The surface this nanobody covers has a helical face, an exposed rim of loops, and a pocket where acidic side chains sit among hydrophobic ones. It belongs to 2-amino-4-hydroxy-6-hydroxymethyldihydropteridine diphosphokinase from Gemella, an enzyme of folate synthesis. In the starting design, the binder's CDR2 lies against the helix, CDR1 meets the rim, and CDR3 reaches toward the pocket. Every structure and outcome here comes from computation, and none has been measured.

The target sequence: MIILALGTNIEPREQYLKDALAKIEDNNLKIILESSIYETPAWGGVADQNFLNMCIEIETELEAYELLDTVQKIELELGRVRKEHWGNRTIDIDIITFNDLAFNDERLIVPHKFIHDRNFVLAPLVEMYGSIEVAGKNIKESLEKITEPISIYKEKL

The starting nanobody: EVQLLESGGGEVQPGGSLRLSCAASGFTFSYSDMSWYRQAPGKQREWVSIILPIGVADYAESVKGRFTISRDNAKNTLYLQMSSLRAEDTAVYYCAREYRDGNGILFGPPKLYWGQGTLVTVKP

A model of the two together, with the target as the first chain:
Amino acid sequence: MIILALGTNIEPREQYLKDALAKIEDNNLKIILESSIYETPAWGGVADQNFLNMCIEIETELEAYELLDTVQKIELELGRVRKEHWGNRTIDIDIITFNDLAFNDERLIVPHKFIHDRNFVLAPLVEMYGSIEVAGKNIKESLEKITEPISIYKEKL
Amino acid sequence: EVQLLESGGGEVQPGGSLRLSCAASGFTFSYSDMSWYRQAPGKQREWVSIILPIGVADYAESVKGRFTISRDNAKNTLYLQMSSLRAEDTAVYYCAREYRDGNGILFGPPKLYWGQGTLVTVKP
């Protein structure tokens, strides 16, 4: 099970997600399953717009580091609008899991270390898979512990 | 500790060229996204260019076609070749290592580690 999380908070947010999905497919990453698009509040001081997030399951012949190279290239290609604090990034694509493999080095941490701490990762995953175990914990139980606001922005792009 | 040391700045005429270098240590350079930023007097620091470990690069619109970022992973060195320089390119240029703690979108912008900067002055 290879899961990517996508997120953006720079307009046009919905279009950046669409463009990211298209580039993922253009790079021979087969999308097997998509979540709804979720919205969470902007954090103060830096971000002026709410975040849109979604998760996808993909199928690929790439190894984990090759997948990382590919998603980072896509992020760079979509960097059309600059943010003062982090250059021209307009979308982030993170590897959440890569099958049953684990990586923990300066370049790649998989399973993602904050899966069970973020409703905008957990809510999409619970939608996609229900009450399953990911990275050693039940995702539905983890989601129930988070009280921060989240809502569905759009069920399908 | 991450250490970044820029060099190659100086005074140049309009239309001229400079090559900046940044010597890196204290981290695995070949794994890192590396970037250049600049700060003109009285302005906020702004992004100039980035290069990924695999050599894919991108540029701010204001420098595209005039500046070329490159890296030498064997020497742990980042470069910025600047050409067709203009008065508005006058700034202190900073080498930066971009670090994401496995996931940049969940914690805001990536953490940046800075060099001390090198001054580029384009004469009027």

Residues are numbered sequentially along each chain, without an antibody numbering scheme. Every substitution is in the binder, and each trial is made from the running best and compared with it.

Does Asp101Thr help or hurt? Neither, by prediction, so the starting design stays. Asp101 in CDR3 rests against the target's Lys113 and forms a salt bridge with it, while the neutral threonine finds no lasting partner. The ion pair appears dispensable, perhaps because water can satisfy those charges about as well.

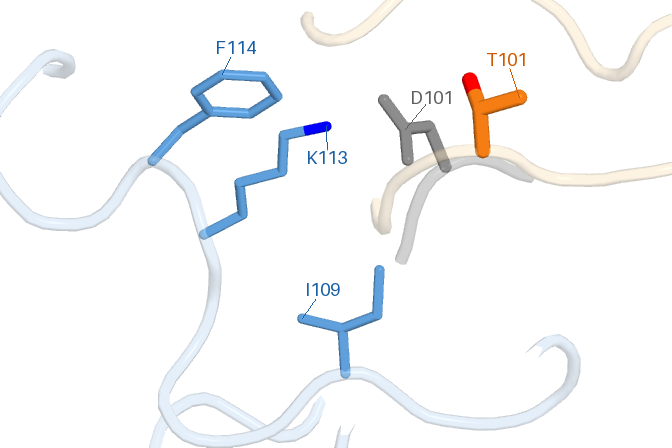
Asp101Thr, with the old side chain in gray, the new one in orange, and the target's Ile109, Lys113 and Phe114 in blue. These views use one predicted model apiece and draw its polar contacts as dashes; the discussion ignores those that don't recur across predictions.

Does the Tyr99Arg variant lose or gain affinity relative to the running best? Neither gain nor loss is predicted, and tyrosine stays. This CDR3 residue only grazes the target's Glu106. Arginine could in principle pair with that carboxylate, but it makes no stable contact with the target. Elsewhere, the binder's Pro109 picks up packing against the target's Trp43, with no net benefit.

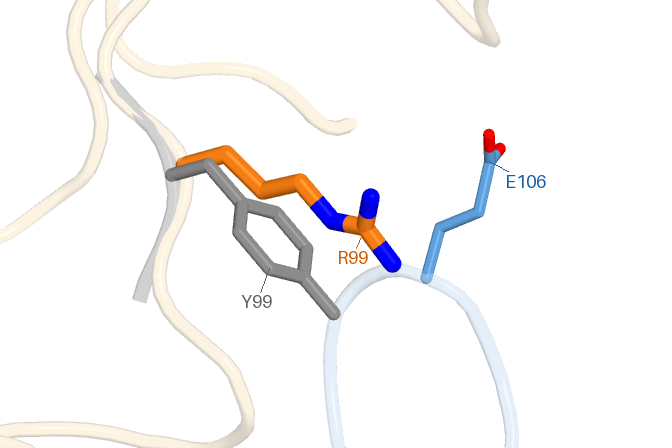
Tyr99Arg, shown with the target's Glu106.

Is Tyr31Pro + Phe107Met a good idea or a bad idea for binding? A bad one: predicted binding drops, and the pair is discarded. Tyr31 in CDR1 lies against the target's Arg107, and Phe107 in CDR3 against the target's Phe114 and Arg118. The variant cannot be placed reliably, so its contacts are unknown. Both substitutions remove an aromatic face, and proline also restricts the backbone, so either could be responsible.

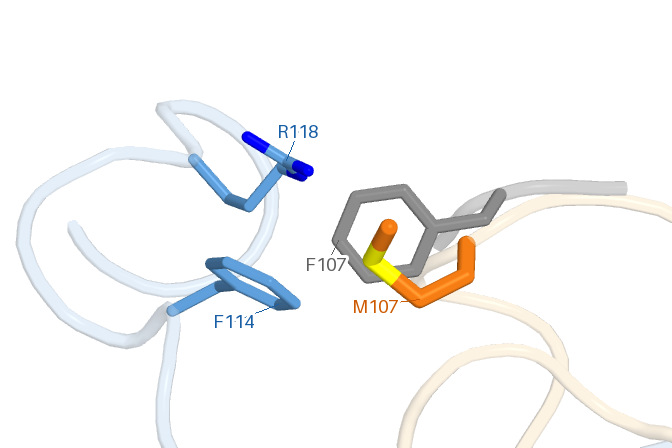
Phe107Met, shown with the target's Phe114 and Arg118.

Compared with the running best, does Asn103Gly gain or lose affinity? It gains predicted affinity and becomes the running best. Asn103 in CDR3 touches and hydrogen-bonds to the target's His112, whereas glycine merely brushes the target's Gln72, Asp94 and Arg107. Those contacts don't explain the gain. Glycine may let the loop settle differently, and in this design the binder's Leu106 lies against the pocket's strands, with a backbone hydrogen bond to the target's Asp94.

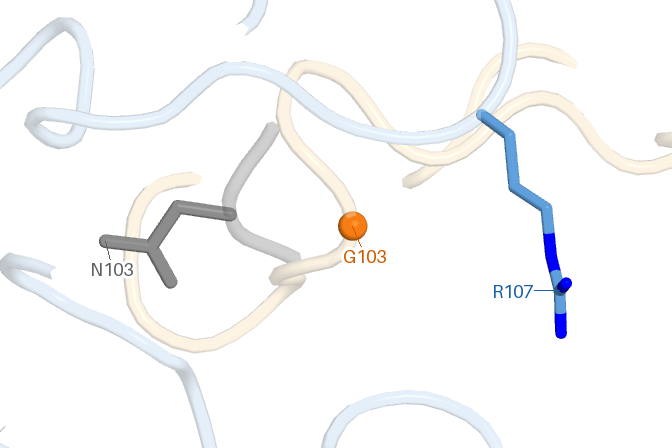
Asn103Gly and the target's Arg107, with the old binder laid onto the new pose.

Does binding survive Arg100Gln + Leu106Phe intact? No, it is predicted to weaken greatly, and neither substitution is kept. In CDR3, Arg100 forms a salt bridge with the target's Glu75, though it also sits near the target's positive Arg80. Leu106 nestles among the target's Ala5, Gly7, Asp92, Asp94 and Phe120. No dependable binding arrangement emerges for the variant. Glutamine removes a charge and phenylalanine adds bulk, and this trial cannot separate their effects.

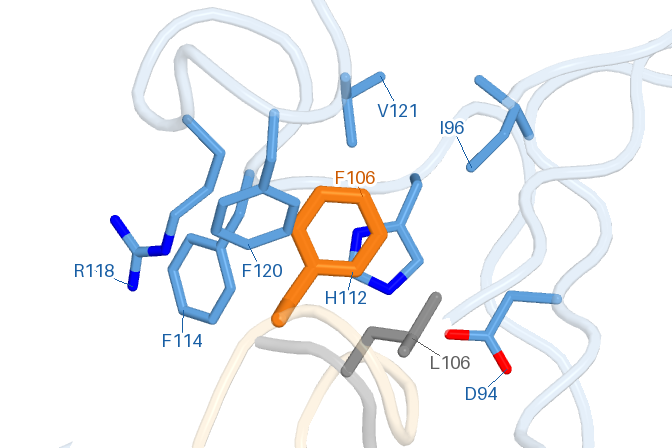
Leu106Phe, with target residues including Asp94, Ile96, His112 and Phe120.

Should Ile50Trp + Val56Pro be a priority when choosing binders to make? No, predicted binding falls sharply, so the pair is dropped. Both CDR2 residues make only light contact, Ile50 with the target's Leu76 and Arg82, and Val56 with the same Leu76. The variant's position on the target is uncertain. A large indole could crowd the interface, or proline could distort CDR2, so light contact is no guarantee that a position accepts anything.

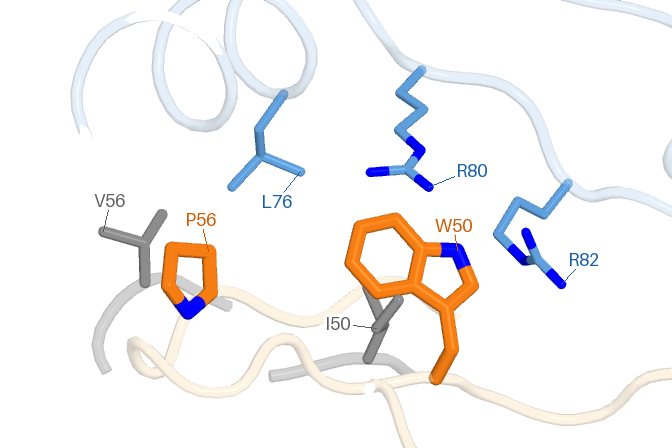
Ile50Trp + Val56Pro, shown with the target's Leu76, Arg80 and Arg82.

Does Phe107Trp help or hurt? It hurts predicted binding, and the running best stands. Phe107 now sits among the target's His112, Phe114, Arg118, Phe120 and Val121. Tryptophan keeps those neighbors, reaches the target's Asp94 and Ile96, and hydrogen-bonds to Asp94 and His112. The nearby CDR3 backbone also gains hydrogen bonds to the target's His112, Asp94 and Asp92. These richer contacts don't account for the loss.

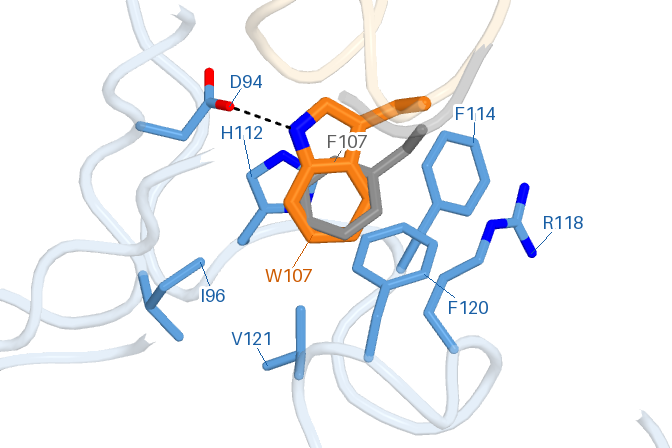
Phe107Trp, with target residues including Asp94, Ile96, His112 and Phe114.

Would Asp33Thr + Phe107Trp lose or gain affinity? It is predicted to gain, and both substitutions are carried forward. Asp33 in CDR1 skims the target's Gln72, and threonine has no consistent partner. Trp107 here leans on the target's Arg118 and Phe120, only part of the patch that phenylalanine covers. Salt bridges appear from the binder's Glu98 to the target's Arg80, and from the binder's Arg100 to the target's Asp94. Since tryptophan alone does worse on the same background, Asp33Thr makes the difference, at least in its company. Removing the negative charge may free nearby charged side chains to pair differently.

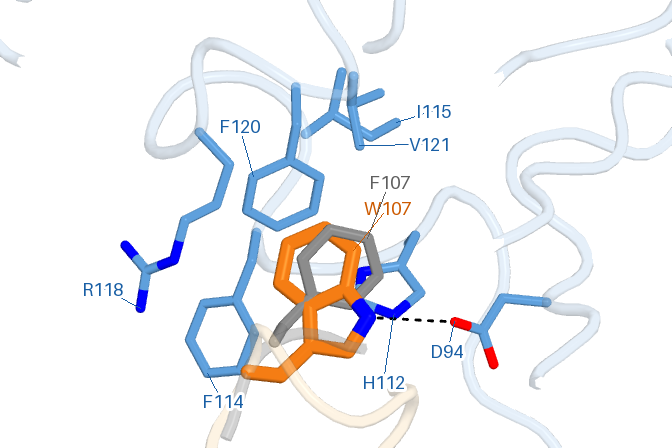
Phe107Trp, with target residues including Phe114, Ile115, Arg118 and Phe120.

Gly104Arg: good idea or bad idea? Neither, really. Modelled binding holds steady, and glycine stays. Gly104 in CDR3 has a glancing contact with the target's Asp94, while arginine lies against the target's Phe114. The binder's Ile105 takes over from Leu106 against the target's Phe120, and the binder's Arg100 comes near the like-charged target Arg89. The loop seems to trade contacts without profit.

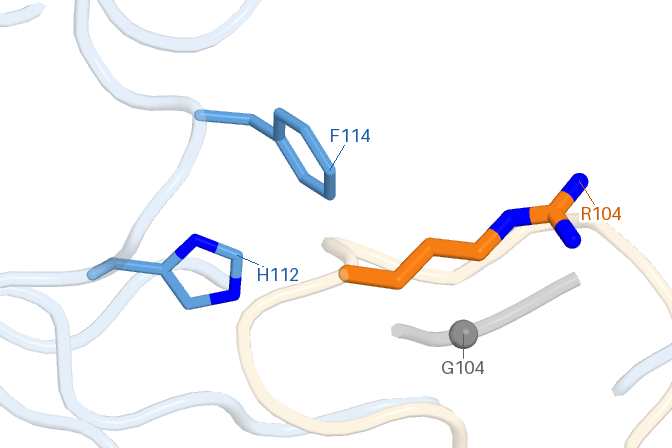
Gly104Arg and the target's His112 and Phe114, with the old binder laid onto the new pose.

Does Arg97Lys gain or lose affinity for the target? Neither; computed affinity is conserved, and arginine is retained. Arg97, at the base of CDR3, just reaches the target's Glu106, and the shorter lysine holds no contact. The binder shifts, bringing its Trp47, Ile50 and Asp58 against the target's Lys83, Leu76 and Arg80, respectively. In exchange, its Glu98 loses the bridge to Arg80, and its Pro109 leaves the target's Trp86. The changes apparently balance.

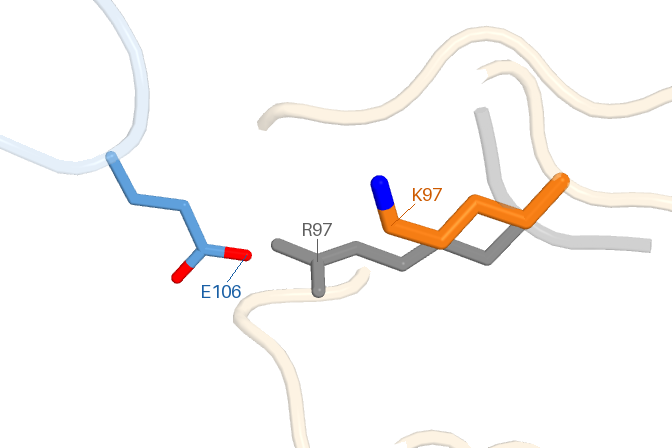
Arg97Lys, shown with the target's Glu106.

Does binding come through Gly103Asn intact? Yes, it is predicted to be about the same, so the running best keeps glycine. The restored asparagine rests on the target's His112, where glycine only brushes that residue and Asp94. The binder's Glu98 again parts from the target's Arg80, and its Pro109 from the target's Trp86. Glycine's earlier advantage is not seen here, which suggests that it depends on the surrounding sequence.

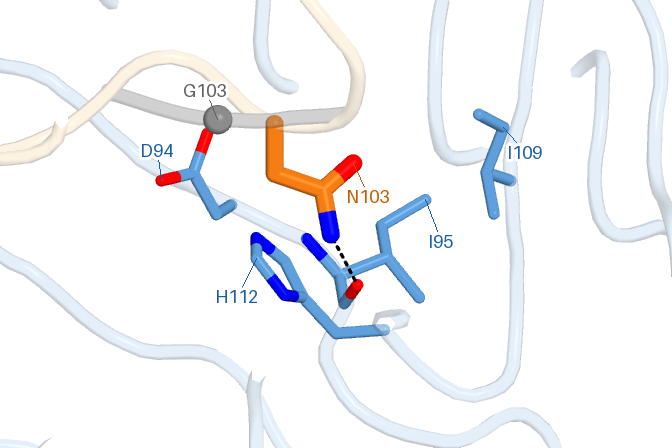
Gly103Asn, shown with the target's Asp94, Ile95, Ile109 and His112.

Is Leu106Phe worth prioritizing? There is no particular reason to, as expected binding is unchanged, and leucine stays. In this design Leu106 contacts the target's Phe120. Phenylalanine keeps that contact and spreads over the target's Ala5, Leu6, Gly7, Asn53 and Asp94, so the pocket seems to have room for a ring. That points to Arg100Gln as the likelier cause of the earlier large loss, although the background has since changed.

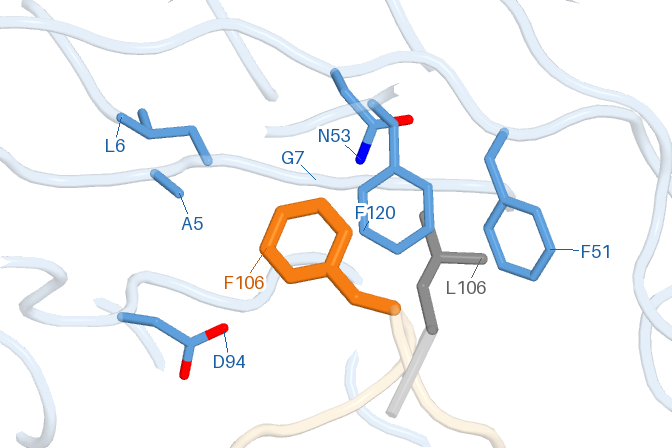
Leu106Phe, with target residues including Ala5, Gly7, Asn53, Asp94 and Phe120.

Does Asp58Tyr + Pro109Leu help or hurt? It hurts badly in the prediction and is set aside. Asp58 in CDR2 lies against the target's Leu76, and Pro109 in CDR3 against the target's Trp86. The variant has no trustworthy placement from which to read new contacts. Tyrosine may be too large beside the helix, or the loop may need proline's rigid ring, which sits well on aromatic faces. Neither effect is isolated.

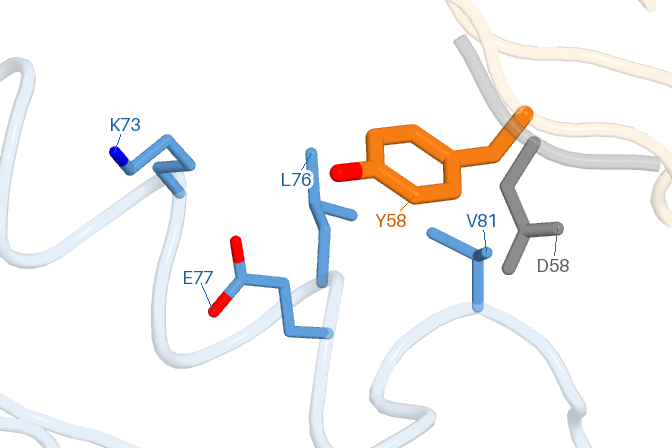
Asp58Tyr, shown with the target's Lys73, Leu76, Glu77 and Val81.

Relative to the running best, does Leu52Asn lose or gain affinity? It loses a great deal of predicted affinity, so leucine remains. Leu52 in CDR2 presses against Gln72 and Leu76 on the target's helix, and with asparagine the binder can no longer be docked with confidence. Asparagine is similar in size but polar, so the likely cost is the loss of a hydrophobic contact that holds CDR2 to the helix.

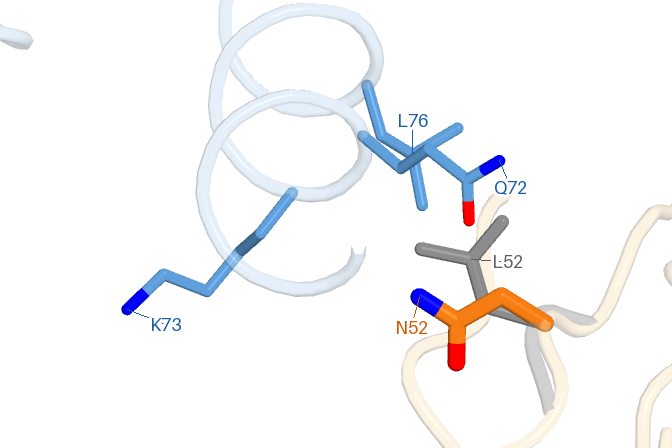
Leu52Asn and the target's Gln72, Lys73 and Leu76, with the variant laid onto the earlier design's pose.

Is Glu98Trp a good or a bad idea for binding? A bad idea: modelled binding drops, and glutamate stays. In the running best, this CDR3 residue forms salt bridges with the target's Arg80 and Arg82. Tryptophan gives them up and scarcely reaches the target's Arg89. A small acid probably suits this arginine-rich loop better than a bulky neutral ring with little to rest on.

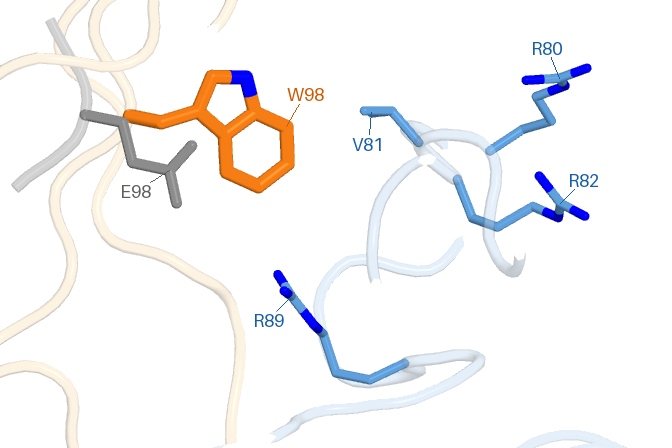
Glu98Trp, shown with the target's Arg80, Val81, Arg82 and Arg89.

Is affinity gained or lost with Ile105Gly? It is gained, by prediction, and this variant becomes the running best. Ile105 in CDR3 leans on the target's Arg89, whereas glycine makes a backbone hydrogen bond to the target's Asp94. The binder's Gly102 now pairs backbone to backbone with the target's Ile109, and its Trp107 trades the target's Phe120 for Ile96, while its Arg100 lets go of Asp94. Removing a branched side chain plausibly lets the main chain fit the pocket more closely.

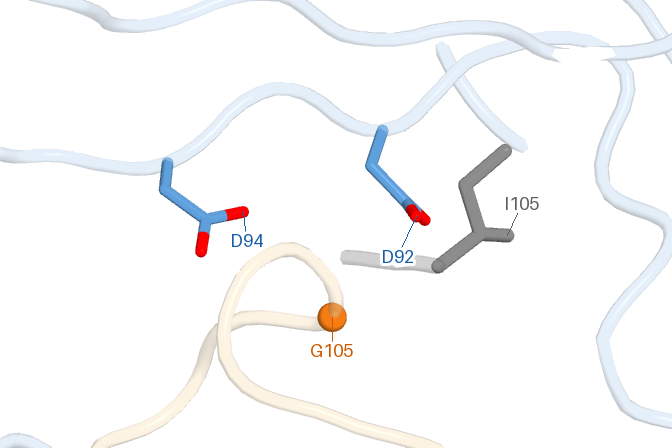
Ile105Gly and the target's Asp92 and Asp94, with the old binder laid onto the new pose.

Does binding survive Gly103Ile intact? No, it weakens in the model, and glycine is kept. Gly103 lightly touches the target's Leu68, Gln72 and Arg107. Isoleucine settles among the target's Ile96, His112, Phe120 and Val121, and the binder shifts. Its Trp107 leaves the target's Ile96, loses a hydrogen bond to Asp94 and meets Trp43, while its Gly102 loses the bond to the target's Ile109. Isoleucine seems to compete with tryptophan for the hydrophobic patch, something the polar asparagine tolerated earlier would be less inclined to do.

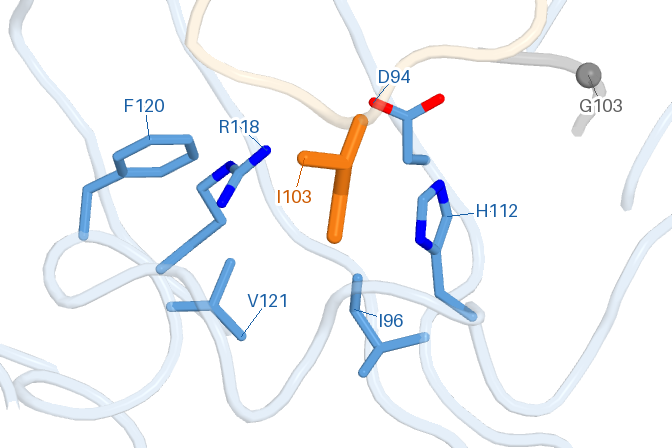
Gly103Ile and target residues including Ile96, His112, Phe120 and Val121, with the old binder laid onto the new pose.

Should Thr28Arg get priority among the binders to make? No, predicted binding falls, and threonine stays. Thr28 in CDR1 hydrogen-bonds to the target's Glu106 through both backbone and side chain. Arginine keeps the backbone bond but lies against the glutamate without forming a salt bridge, and the binder's Arg97 loses the bridge it makes to Glu106 in the running best. A short, well-placed hydroxyl appears to serve better than another positive charge.

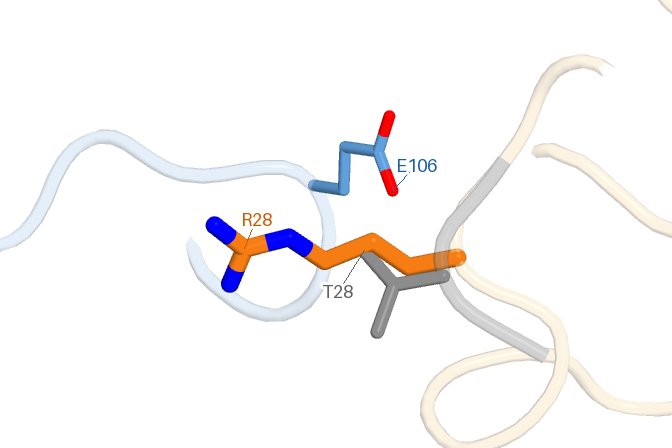
Thr28Arg, shown with the target's Glu106.

The best design overall carries Asp33Thr + Asn103Gly + Ile105Gly + Phe107Trp. It is predicted to bind far better than the starting nanobody, and its interface is modelled with confidence.

Its sequence: EVQLLESGGGEVQPGGSLRLSCAASGFTFSYSTMSWYRQAPGKQREWVSIILPIGVADYAESVKGRFTISRDNAKNTLYLQMSSLRAEDTAVYYCAREYRDGGGGLWGPPKLYWGQGTLVTVKP

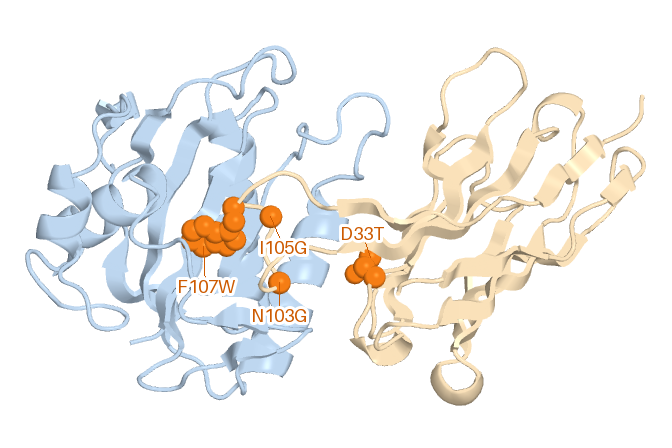
The whole final complex, with the target in pale blue, the binder in pale orange, and the side chains that differ from the start as orange spheres.

On the target's helix, the predictions favor hydrophobic packing from CDR2. The clearest requirement is the binder's Leu52, which meets the target's Gln72, Lys73 and Leu76, with binder residues Ile50, Ile54, Val56 and Asp58 alongside. A positive Arg100 in the binder, facing the target's Glu75, also looks worth keeping, though it is never substituted alone. At the rim, the favored arrangement has the binder's Thr28 and Arg97 sharing the target's Glu106, and the binder's Tyr31 on the target's Arg107.

In the pocket, the predictions favor a glycine-rich CDR3 whose backbone hydrogen-bonds to the target's Asp94 and Ile109, followed by large hydrophobic side chains. Binder position 106 accepts leucine or phenylalanine. Trp107 covers the target patch around Ile96, His112, Phe114 and Val121, but comes out ahead only alongside the neutral threonine at binder position 33. Beyond it, the binder's Pro109 rests on the target's Trp43.

In the binder, the predictions argue against a polar residue at 52, tryptophan in place of the acid at 98, isoleucine at 103 and arginine at 28. Paired substitutions that add or remove a proline also fare poorly, although proline's share is unresolved. Extra side-chain contacts alone are a poor guide here, since every predicted gain includes a substitution that gives up a side chain or a charge.